# Tracing side-chain replacements in a nanobody against a halobacterial output domain

A tryptophan on one of the target's helices was the landmark of this binding site, with side chains from all three of the nanobody's binding loops (CDR1, CDR2 and CDR3) gathered around it. The target was a halobacterial output domain-containing protein from Haladaptatus. All structures and binding outcomes described here were predicted by computer, not measured.

Target sequence: MNNQSNMGKSERAICQFEGNDRPSETVLEAVATVEETEPWNLQPPLYGSLDPDALDSLLMSETPPEQVAFAYLGHDVTVGCDGHVIVE

Starting nanobody sequence: QVQLQESGGGLVQAGGSLRLSCAASGTIGSSTLMGWYRQAPGKERELVAGITGSGRTYYADSVKSRFTISRDNAKNTVYLQMNSLKPEDTAVYYCAAHDYGYSNKYYWGQGTQVTVSS

Backbone model:
Amino acid sequence: MNNQSNMGKSERAICQFEGNDRPSETVLEAVATVEETEPWNLQPPLYGSLDPDALDSLLMSETPPEQVAFAYLGHDVTVGCDGHVIVE
Amino acid sequence: QVQLQESGGGLVQAGGSLRLSCAASGTIGSSTLMGWYRQAPGKERELVAGITGSGRTYYADSVKSRFTISRDNAKNTVYLQMNSLKPEDTAVYYCAAHDYGYSNKYYWGQGTQVTVSS
Repeated sequence: MNNQSNMGKSERAICQFEGNDRPSETVLEAVATVEETEPWNLQPPLYGSLDPDALDSLLMSETPPEQVAFAYLGHDVTVGCDGHVIVE
Repeated sequence: QVQLQESGGGLVQAGGSLRLSCAASGTIGSSTLMGWYRQAPGKERELVAGITGSGRTYYADSVKSRFTISRDNAKNTVYLQMNSLKPEDTAVYYCAAHDYGYSNKYYWGQGTQVTVSS
């Protein structure tokens, strides 16, 4: 139960990208799932839409943005600094 | 810019085992599939097993449960443990790196012969 509304302060955690995957790989896995294929079968490669190394560096930096949004393969992709990915 | 060096091939009786190794030089990006392809005489080269930067694995149906791919990041080396070998597994096995998130290029090793006798 989280009815701690009287605290007036929220816990702020430093956002770090979670898990074994880099952001770019996590994005490709999510898009591949929606496309019902394997990440290595996606065409064209992610690089044409967004540099995978740049995405990784940004989201794995000391002060990452909360999320990054971009278009890839006709999808609106959002990847958060906590590792979640939304593919619409 | 990636160079791959395979080892571990040879002649083995049906039912036997072999372990292939692939040492990579250079930097492997996270959106790169490291894997093994094989090509038998008169057939097209096929992906047998692959492992992503995160450690997710893929296996062709024909080798599932008999082959295991793994990676040692400290040595930048990928292994293919091949158990319960069959004559149908006879082929040249190639290590490959597929940078599917970048240029979509393949970098190939020179191949190692695996021969399974009955």

Residues are numbered sequentially along each chain, not by an antibody scheme. At the start, the binder's Leu33, Thr52, Tyr58, His98 and Tyr100 surrounded that tryptophan, target Trp40. CDR2 also met an acidic patch formed by target Asp21, Glu25 and Glu29, while CDR3 reached toward target Gln43, Tyr47 and Asp53. A script chose the replacements, and each mutant was compared with the template, meaning the best design up to that point.

## Y100L

Y100L left predicted affinity far below that of the starting template. In CDR3, Tyr100 had rested against target Leu28, Pro39 and Trp40, and with leucine no reliable binding arrangement emerged. Leucine is hydrophobic too, so this patch probably needed the reach and flat face of the ring.

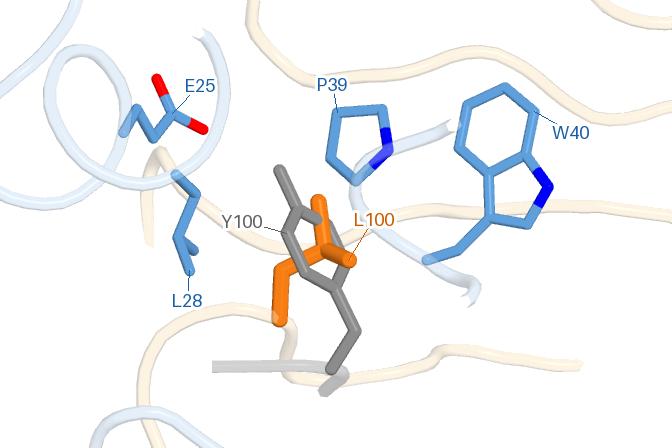
Y100L, with the old side chain in gray, the new one in orange, and target Glu25, Leu28, Pro39 and Trp40 in blue. Only one of the repeated predictions is pictured each time, with dashes for its possible hydrogen bonds; the text goes by what most predictions agree on, which may be fewer bonds.

## S54R/H98P

The S54R/H98P mutant was dropped, with far worse predicted binding. Ser54 in CDR2 had hydrogen-bonded to target Asp21 and Glu25, and His98 in CDR3 had touched target Trp40. The mutant could not be placed with confidence. Arginine may have crowded one loop, or proline distorted the other.

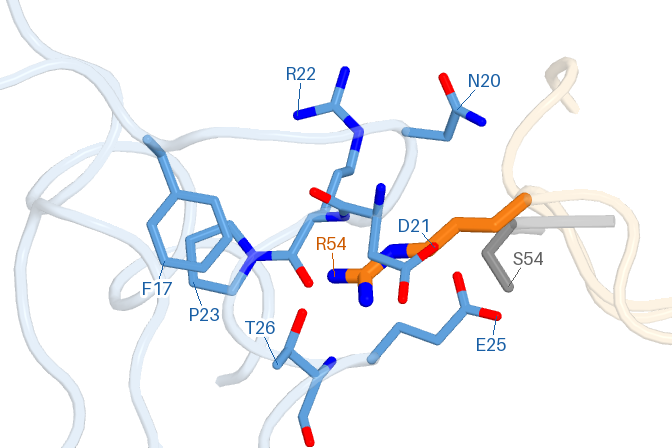
S54R laid onto the template's pose, near target Asp21, Arg22 and Glu25.

## H98L

For this binder, H98L was predicted to hinder binding, so histidine stayed. Leucine still touched target Trp40, and binder Gly101 even gained a backbone hydrogen bond to target Leu46. The contacts did not explain the loss.

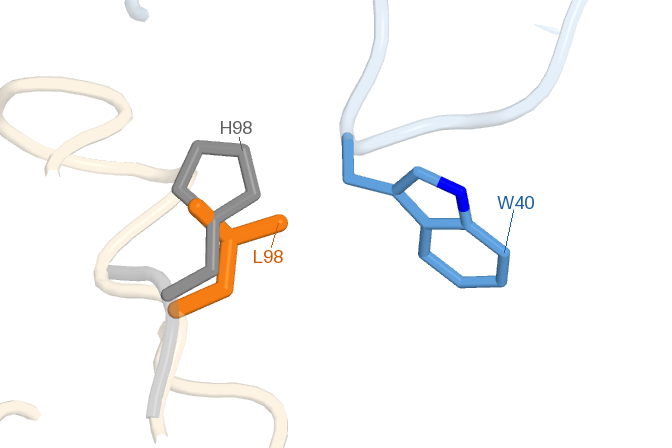
H98L beside target Trp40.

## S31F

Under S31F, modelled binding was better, and this mutant became the template. Ser31 in CDR1 had hydrogen-bonded to target Ser24, whereas phenylalanine spread across target Ser24, Glu25, Leu28 and Pro52. Covering this partly hydrophobic surface apparently outweighed losing that bond and those from binder Ser30 to target Ser24 and Asp56.

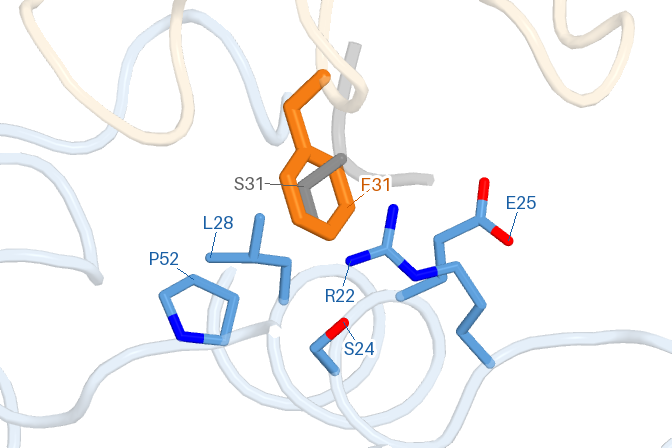
S31F among target Ser24, Glu25, Leu28 and Pro52.

## S30M/G101D

The S30M/G101D mutant was expected to bind far worse and was discarded. Ser30 in CDR1 had hydrogen-bonded to target Arg22, and Gly101 in CDR3 had bonded backbone to backbone with target Tyr47. No dependable complex emerged. Such a close approach may have left no room for aspartate, though methionine could also have been responsible.

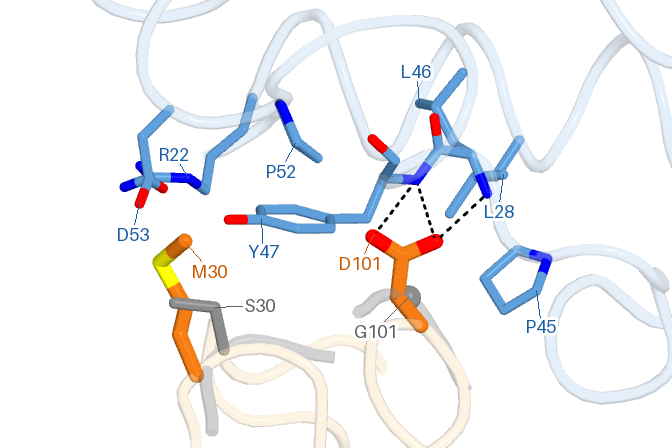
S30M/G101D with target Arg22, Leu46, Tyr47 and Pro52.

## Y102R

On evaluation, Y102R was predicted to bind more weakly than the template. Tyr102 in CDR3 had lain against target Tyr47, Pro52 and Asp53, hydrogen-bonding to the last. Arginine kept the Tyr47 contact and made a salt bridge to Asp53, but left Pro52. The charge pair seemingly did not repay the lost ring packing, and tyrosine stayed.

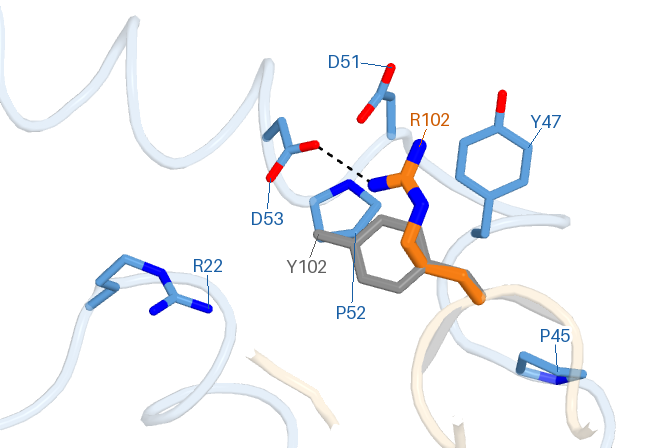
Y102R near target Tyr47, Pro52 and Asp53.

## F31W/N104R

With F31W/N104R, computed affinity was greatly diminished, and neither replacement was kept. Binder Phe31 had covered the patch around target Leu28, and Asn104 in CDR3 had touched target Pro45. Both new side chains were larger and either might have been hard to accommodate, but the mutant's placement was too uncertain to tell.

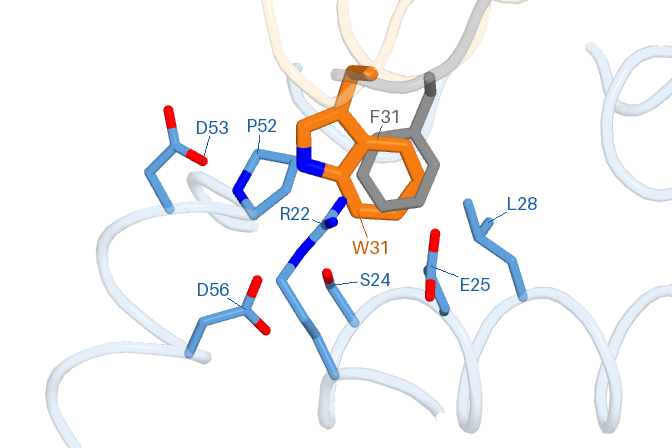
F31W with target Ser24, Glu25, Leu28 and Pro52.

## S30D/F31W

The S30D/F31W mutant was set aside for worse predicted binding. Binder Asp30 turned the hydrogen bond with target Arg22 into a salt bridge, and Trp31 touched the same target residues as phenylalanine had. These contacts offered no clear cause, though added bulk or a negative charge near an acidic surface may have been costly.

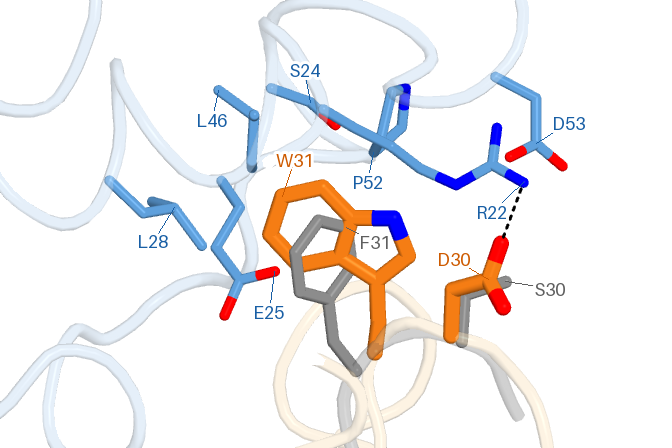
S30D/F31W near target Arg22, Glu25, Leu28 and Asp53.

## F31Y/L33N

F31Y/L33N severely hindered modelled binding and was rejected. Within CDR1, it added a hydroxyl to the ring facing target Leu28 and put a polar amide where Leu33 had met target Trp40. No trustworthy pose resulted. Lost hydrophobic contact was a plausible cause, but the hydroxyl could not be excluded.

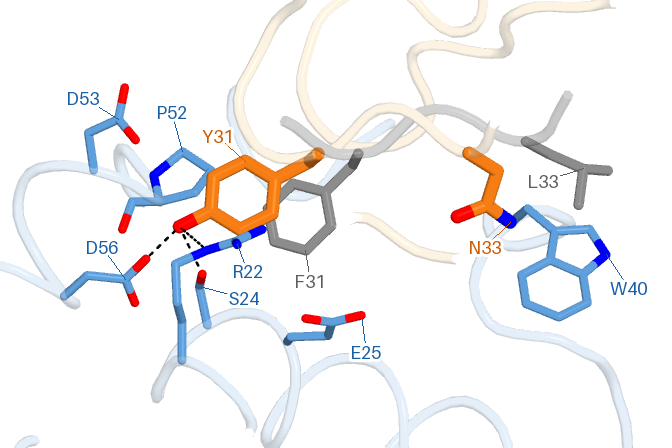
F31Y/L33N with target Ser24, Glu25, Trp40 and Pro52.

## S30Y

Under S30Y, predicted binding was better, so the replacement joined S31F in the template. Where serine had hydrogen-bonded to target Arg22, tyrosine lay along target Arg22 and Glu25 and hydrogen-bonded to the glutamate. Long charged side chains have nonpolar stems, which probably suited a ring with a polar tip. Binder Tyr100 meanwhile lost touch with target Leu28.

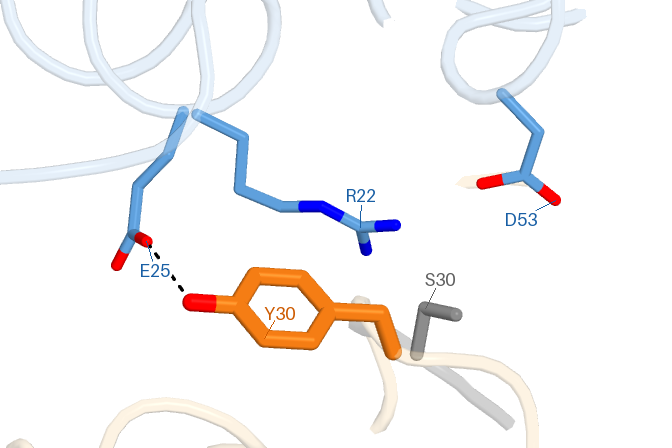
S30Y beside target Arg22, Glu25 and Asp53.

## L33Y

The L33Y mutant was expected to bind far worse, so leucine remained. Tyrosine still met target Trp40, but the nanobody shifted. Despite some new contacts elsewhere, binder Tyr30 lost its hold on target Arg22 and Glu25. The larger ring seemingly fitted only by displacing the binder.

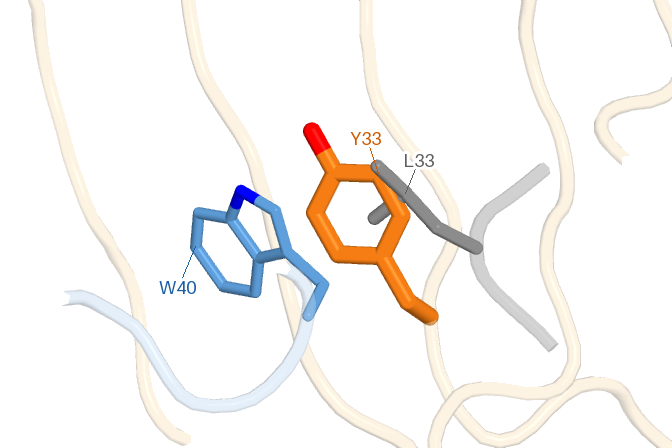
L33Y beside target Trp40.

## L33E/Y102R

L33E/Y102R was computed to bind much more weakly than the template and went no further. It put a charge where binder Leu33 had touched target Trp40 and removed the ring lying on target Pro52, leaving no credible complex. Y102R alone had done less harm on an earlier template, suggesting that glutamate added to the damage.

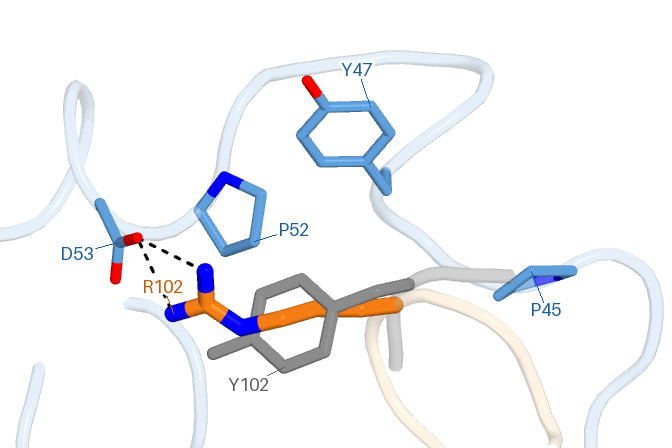
Y102R with target Pro45, Tyr47, Pro52 and Asp53.

## F31N

With F31N, predicted affinity improved, and asparagine replaced phenylalanine in the template. Binder Asn31 gave up contact with target Pro52 but still reached Leu28, and it hydrogen-bonded to target Ser24 and Glu25, which the ring had merely covered. Binder Tyr100 regained target Leu28 and bonded to Glu25, while binder Tyr30 and Ser54 each lost a bond to that glutamate. An amide, able to donate and accept hydrogen bonds, apparently suited this mixed surface better than a ring.

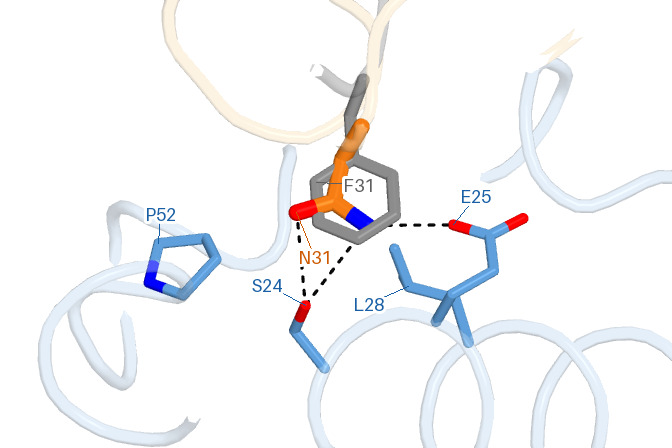
F31N among target Ser24, Glu25, Leu28 and Pro52.

## T52P/N104Y

The T52P/N104Y mutant was a keeper, with better modelled binding, and both replacements entered the template. In CDR2, the binder's new Pro52 touched target Trp40 as threonine had. Binder Tyr104 preserved asparagine's contacts with target Gln43 and Pro45, adding packing against Gln43 and a hydrogen bond to the target's Trp40 backbone. Tyrosine's reach, a loop stiffened by proline, or both could have helped.

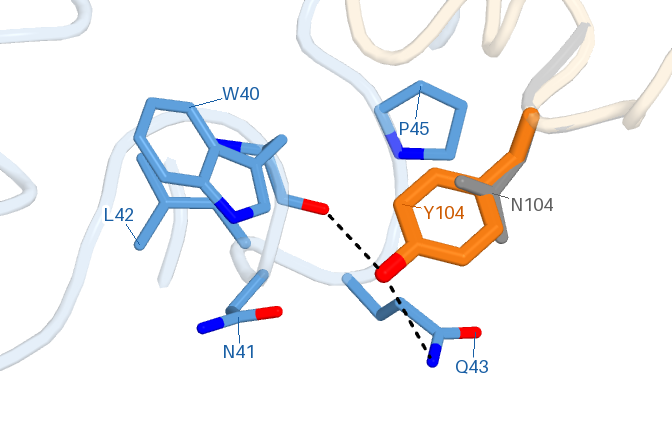
N104Y near target Trp40, Gln43 and Pro45.

## L33D/Y104F

For this binder, L33D/Y104F was predicted to hinder binding greatly, and the template stood. No convincing pose was found. Aspartate brought a charge to the binder's hydrophobic contact with target Trp40, while phenylalanine lacked the hydroxyl of binder Tyr104, a residue that had hydrogen-bonded to target Trp40 and Gln43. Either change could have mattered.

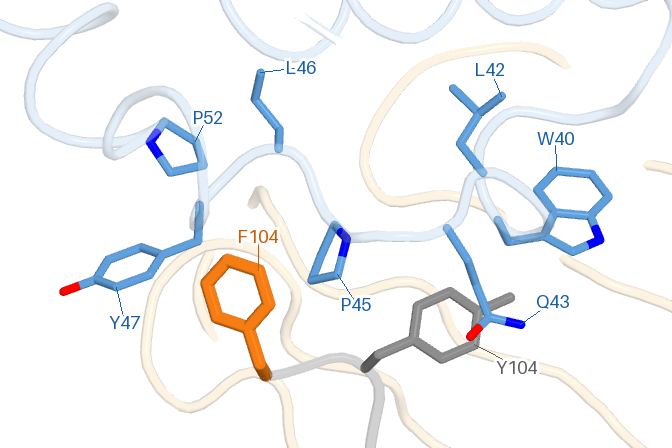
Y104F laid onto the template's pose, near target Trp40, Gln43 and Pro45.

## Y30A/G53M

Under Y30A/G53M, computed binding was worse, and the pair was dropped. Binder Tyr30 had spanned target Asp21, Arg22 and Glu25, but alanine reached only Arg22. In CDR2, Gly53 had just grazed target Asp21 and Glu25, and methionine found no lasting partner. The mutant seemingly surrendered useful contact at one position and added idle bulk at the other.

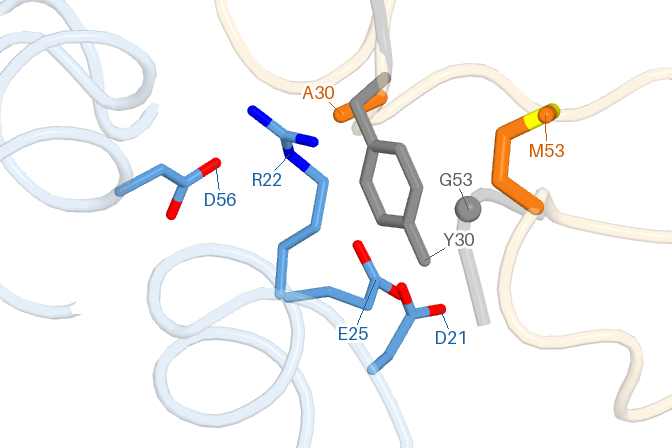
Y30A/G53M with target Asp21, Arg22 and Glu25.

## S54R/Y102W

The S54R/Y102W mutant was expected to bind far worse and was not retained. Binder Arg54 exchanged serine's hydrogen bonds for salt bridges with target Asp21, Glu25 and Glu29, but binder Tyr30 lost its contacts with Asp21 and Glu25. Binder Trp102 lay against target Tyr47, Pro52 and Asp53 without tyrosine's hydrogen bond. Those losses may have outweighed an attractive-looking charge match.

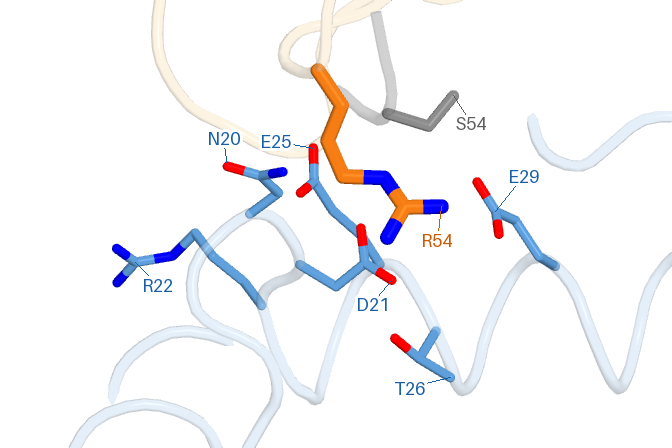
S54R among target Asp21, Glu25 and Glu29.

## L33S/S54T

On evaluation, L33S/S54T was predicted to bind much more weakly than the template and was discarded. Its position on the target was unresolved. Serine probably offered target Trp40 too little nonpolar surface compared with leucine, although threonine's extra methyl might also have disturbed the hydrogen bonds from binder position 54 to target Glu25 and Glu29.

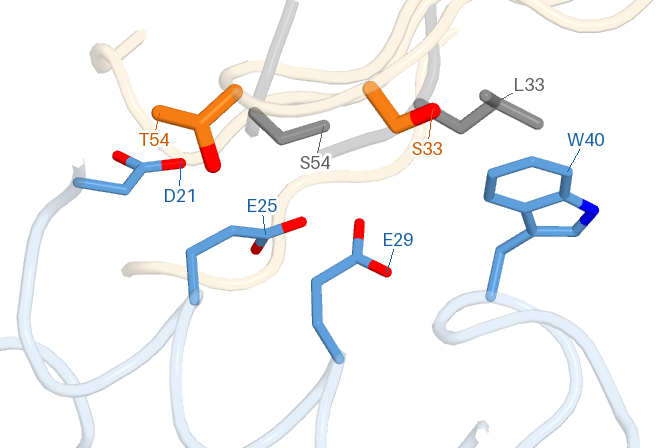
L33S/S54T laid onto the template's pose, with target Asp21, Glu25, Glu29 and Trp40.

## Y30F/N31R

Y30F/N31R left predicted affinity far below the template's, and neither replacement was adopted. Binder Phe30 touched only target Arg22, losing tyrosine's hydrogen bond to Asp21. Binder Arg31 kept the bond to target Ser24 but traded Glu25 and Leu28 for contact with target Pro52 and salt bridges to Asp53 and Asp56. Binder Tyr104 also lost its bond to target Trp40. New charge pairs again appeared unable to make up for the contacts given away.

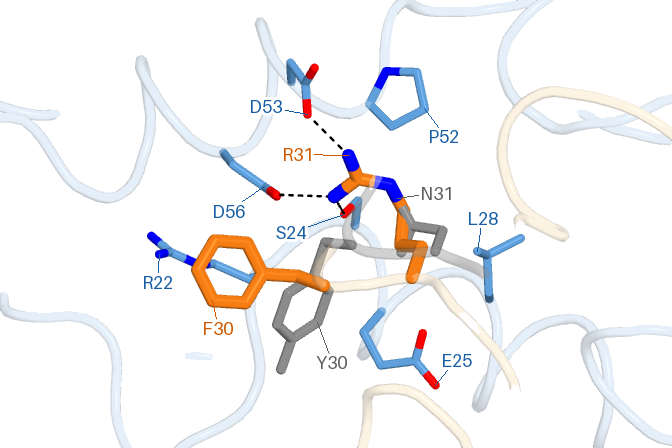
Y30F/N31R with target Arg22, Ser24, Asp53 and Asp56.

## The final design

The best design overall carried S30Y/S31N/T52P/N104Y and was predicted to bind far better than the starting nanobody, with a confidently modelled interface.

Final sequence: QVQLQESGGGLVQAGGSLRLSCAASGTIGYNTLMGWYRQAPGKERELVAGIPGSGRTYYADSVKSRFTISRDNAKNTVYLQMNSLKPEDTAVYYCAAHDYGYSYKYYWGQGTQVTVSS

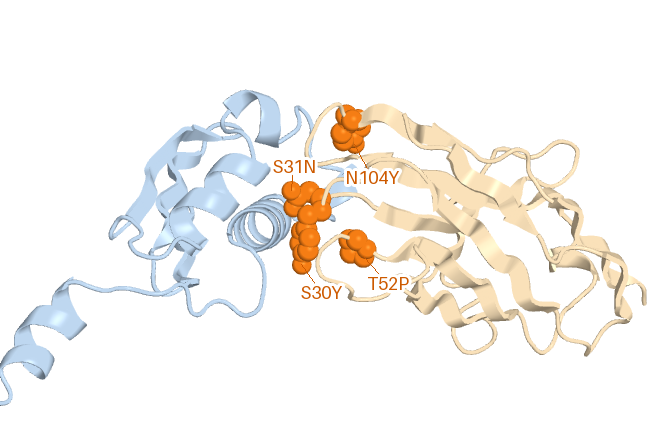
The whole final complex, with the target in pale blue, the binder in pale orange, and side chains that differ from the start as orange spheres.

## What this target wants from a binder

The predictions favored a close-fitting enclosure for target Trp40, built from binder Leu33, Pro52, Tyr58, His98 and Tyr100. Leucine was a poorer choice at 98 and a much poorer one at 100. Every mutant that changed Leu33 fared far worse, though only tyrosine was tested there alone.

Along the target's acidic patch, they favored neutral hydrogen-bonding side chains at binder positions 30, 31 and 54, namely tyrosine, asparagine and serine, with binder Arg56 supplying salt bridges to target Glu29 and Glu38. In CDR3, they favored Gly101 against the backbone of target Tyr47, Tyr102 over target Pro52 and Asp53, and Tyr104, introduced together with T52P, beside target Gln43 and Pro45.

The changes to avoid, by these predictions, were those that altered size or polarity around target Trp40 or traded a fitted contact for a salt bridge. Every mutant that introduced a charged residue lost ground, although most carried a second replacement. Acidic as the site was, the predicted gains came from neutral side chains, especially those that combined packing with hydrogen bonding.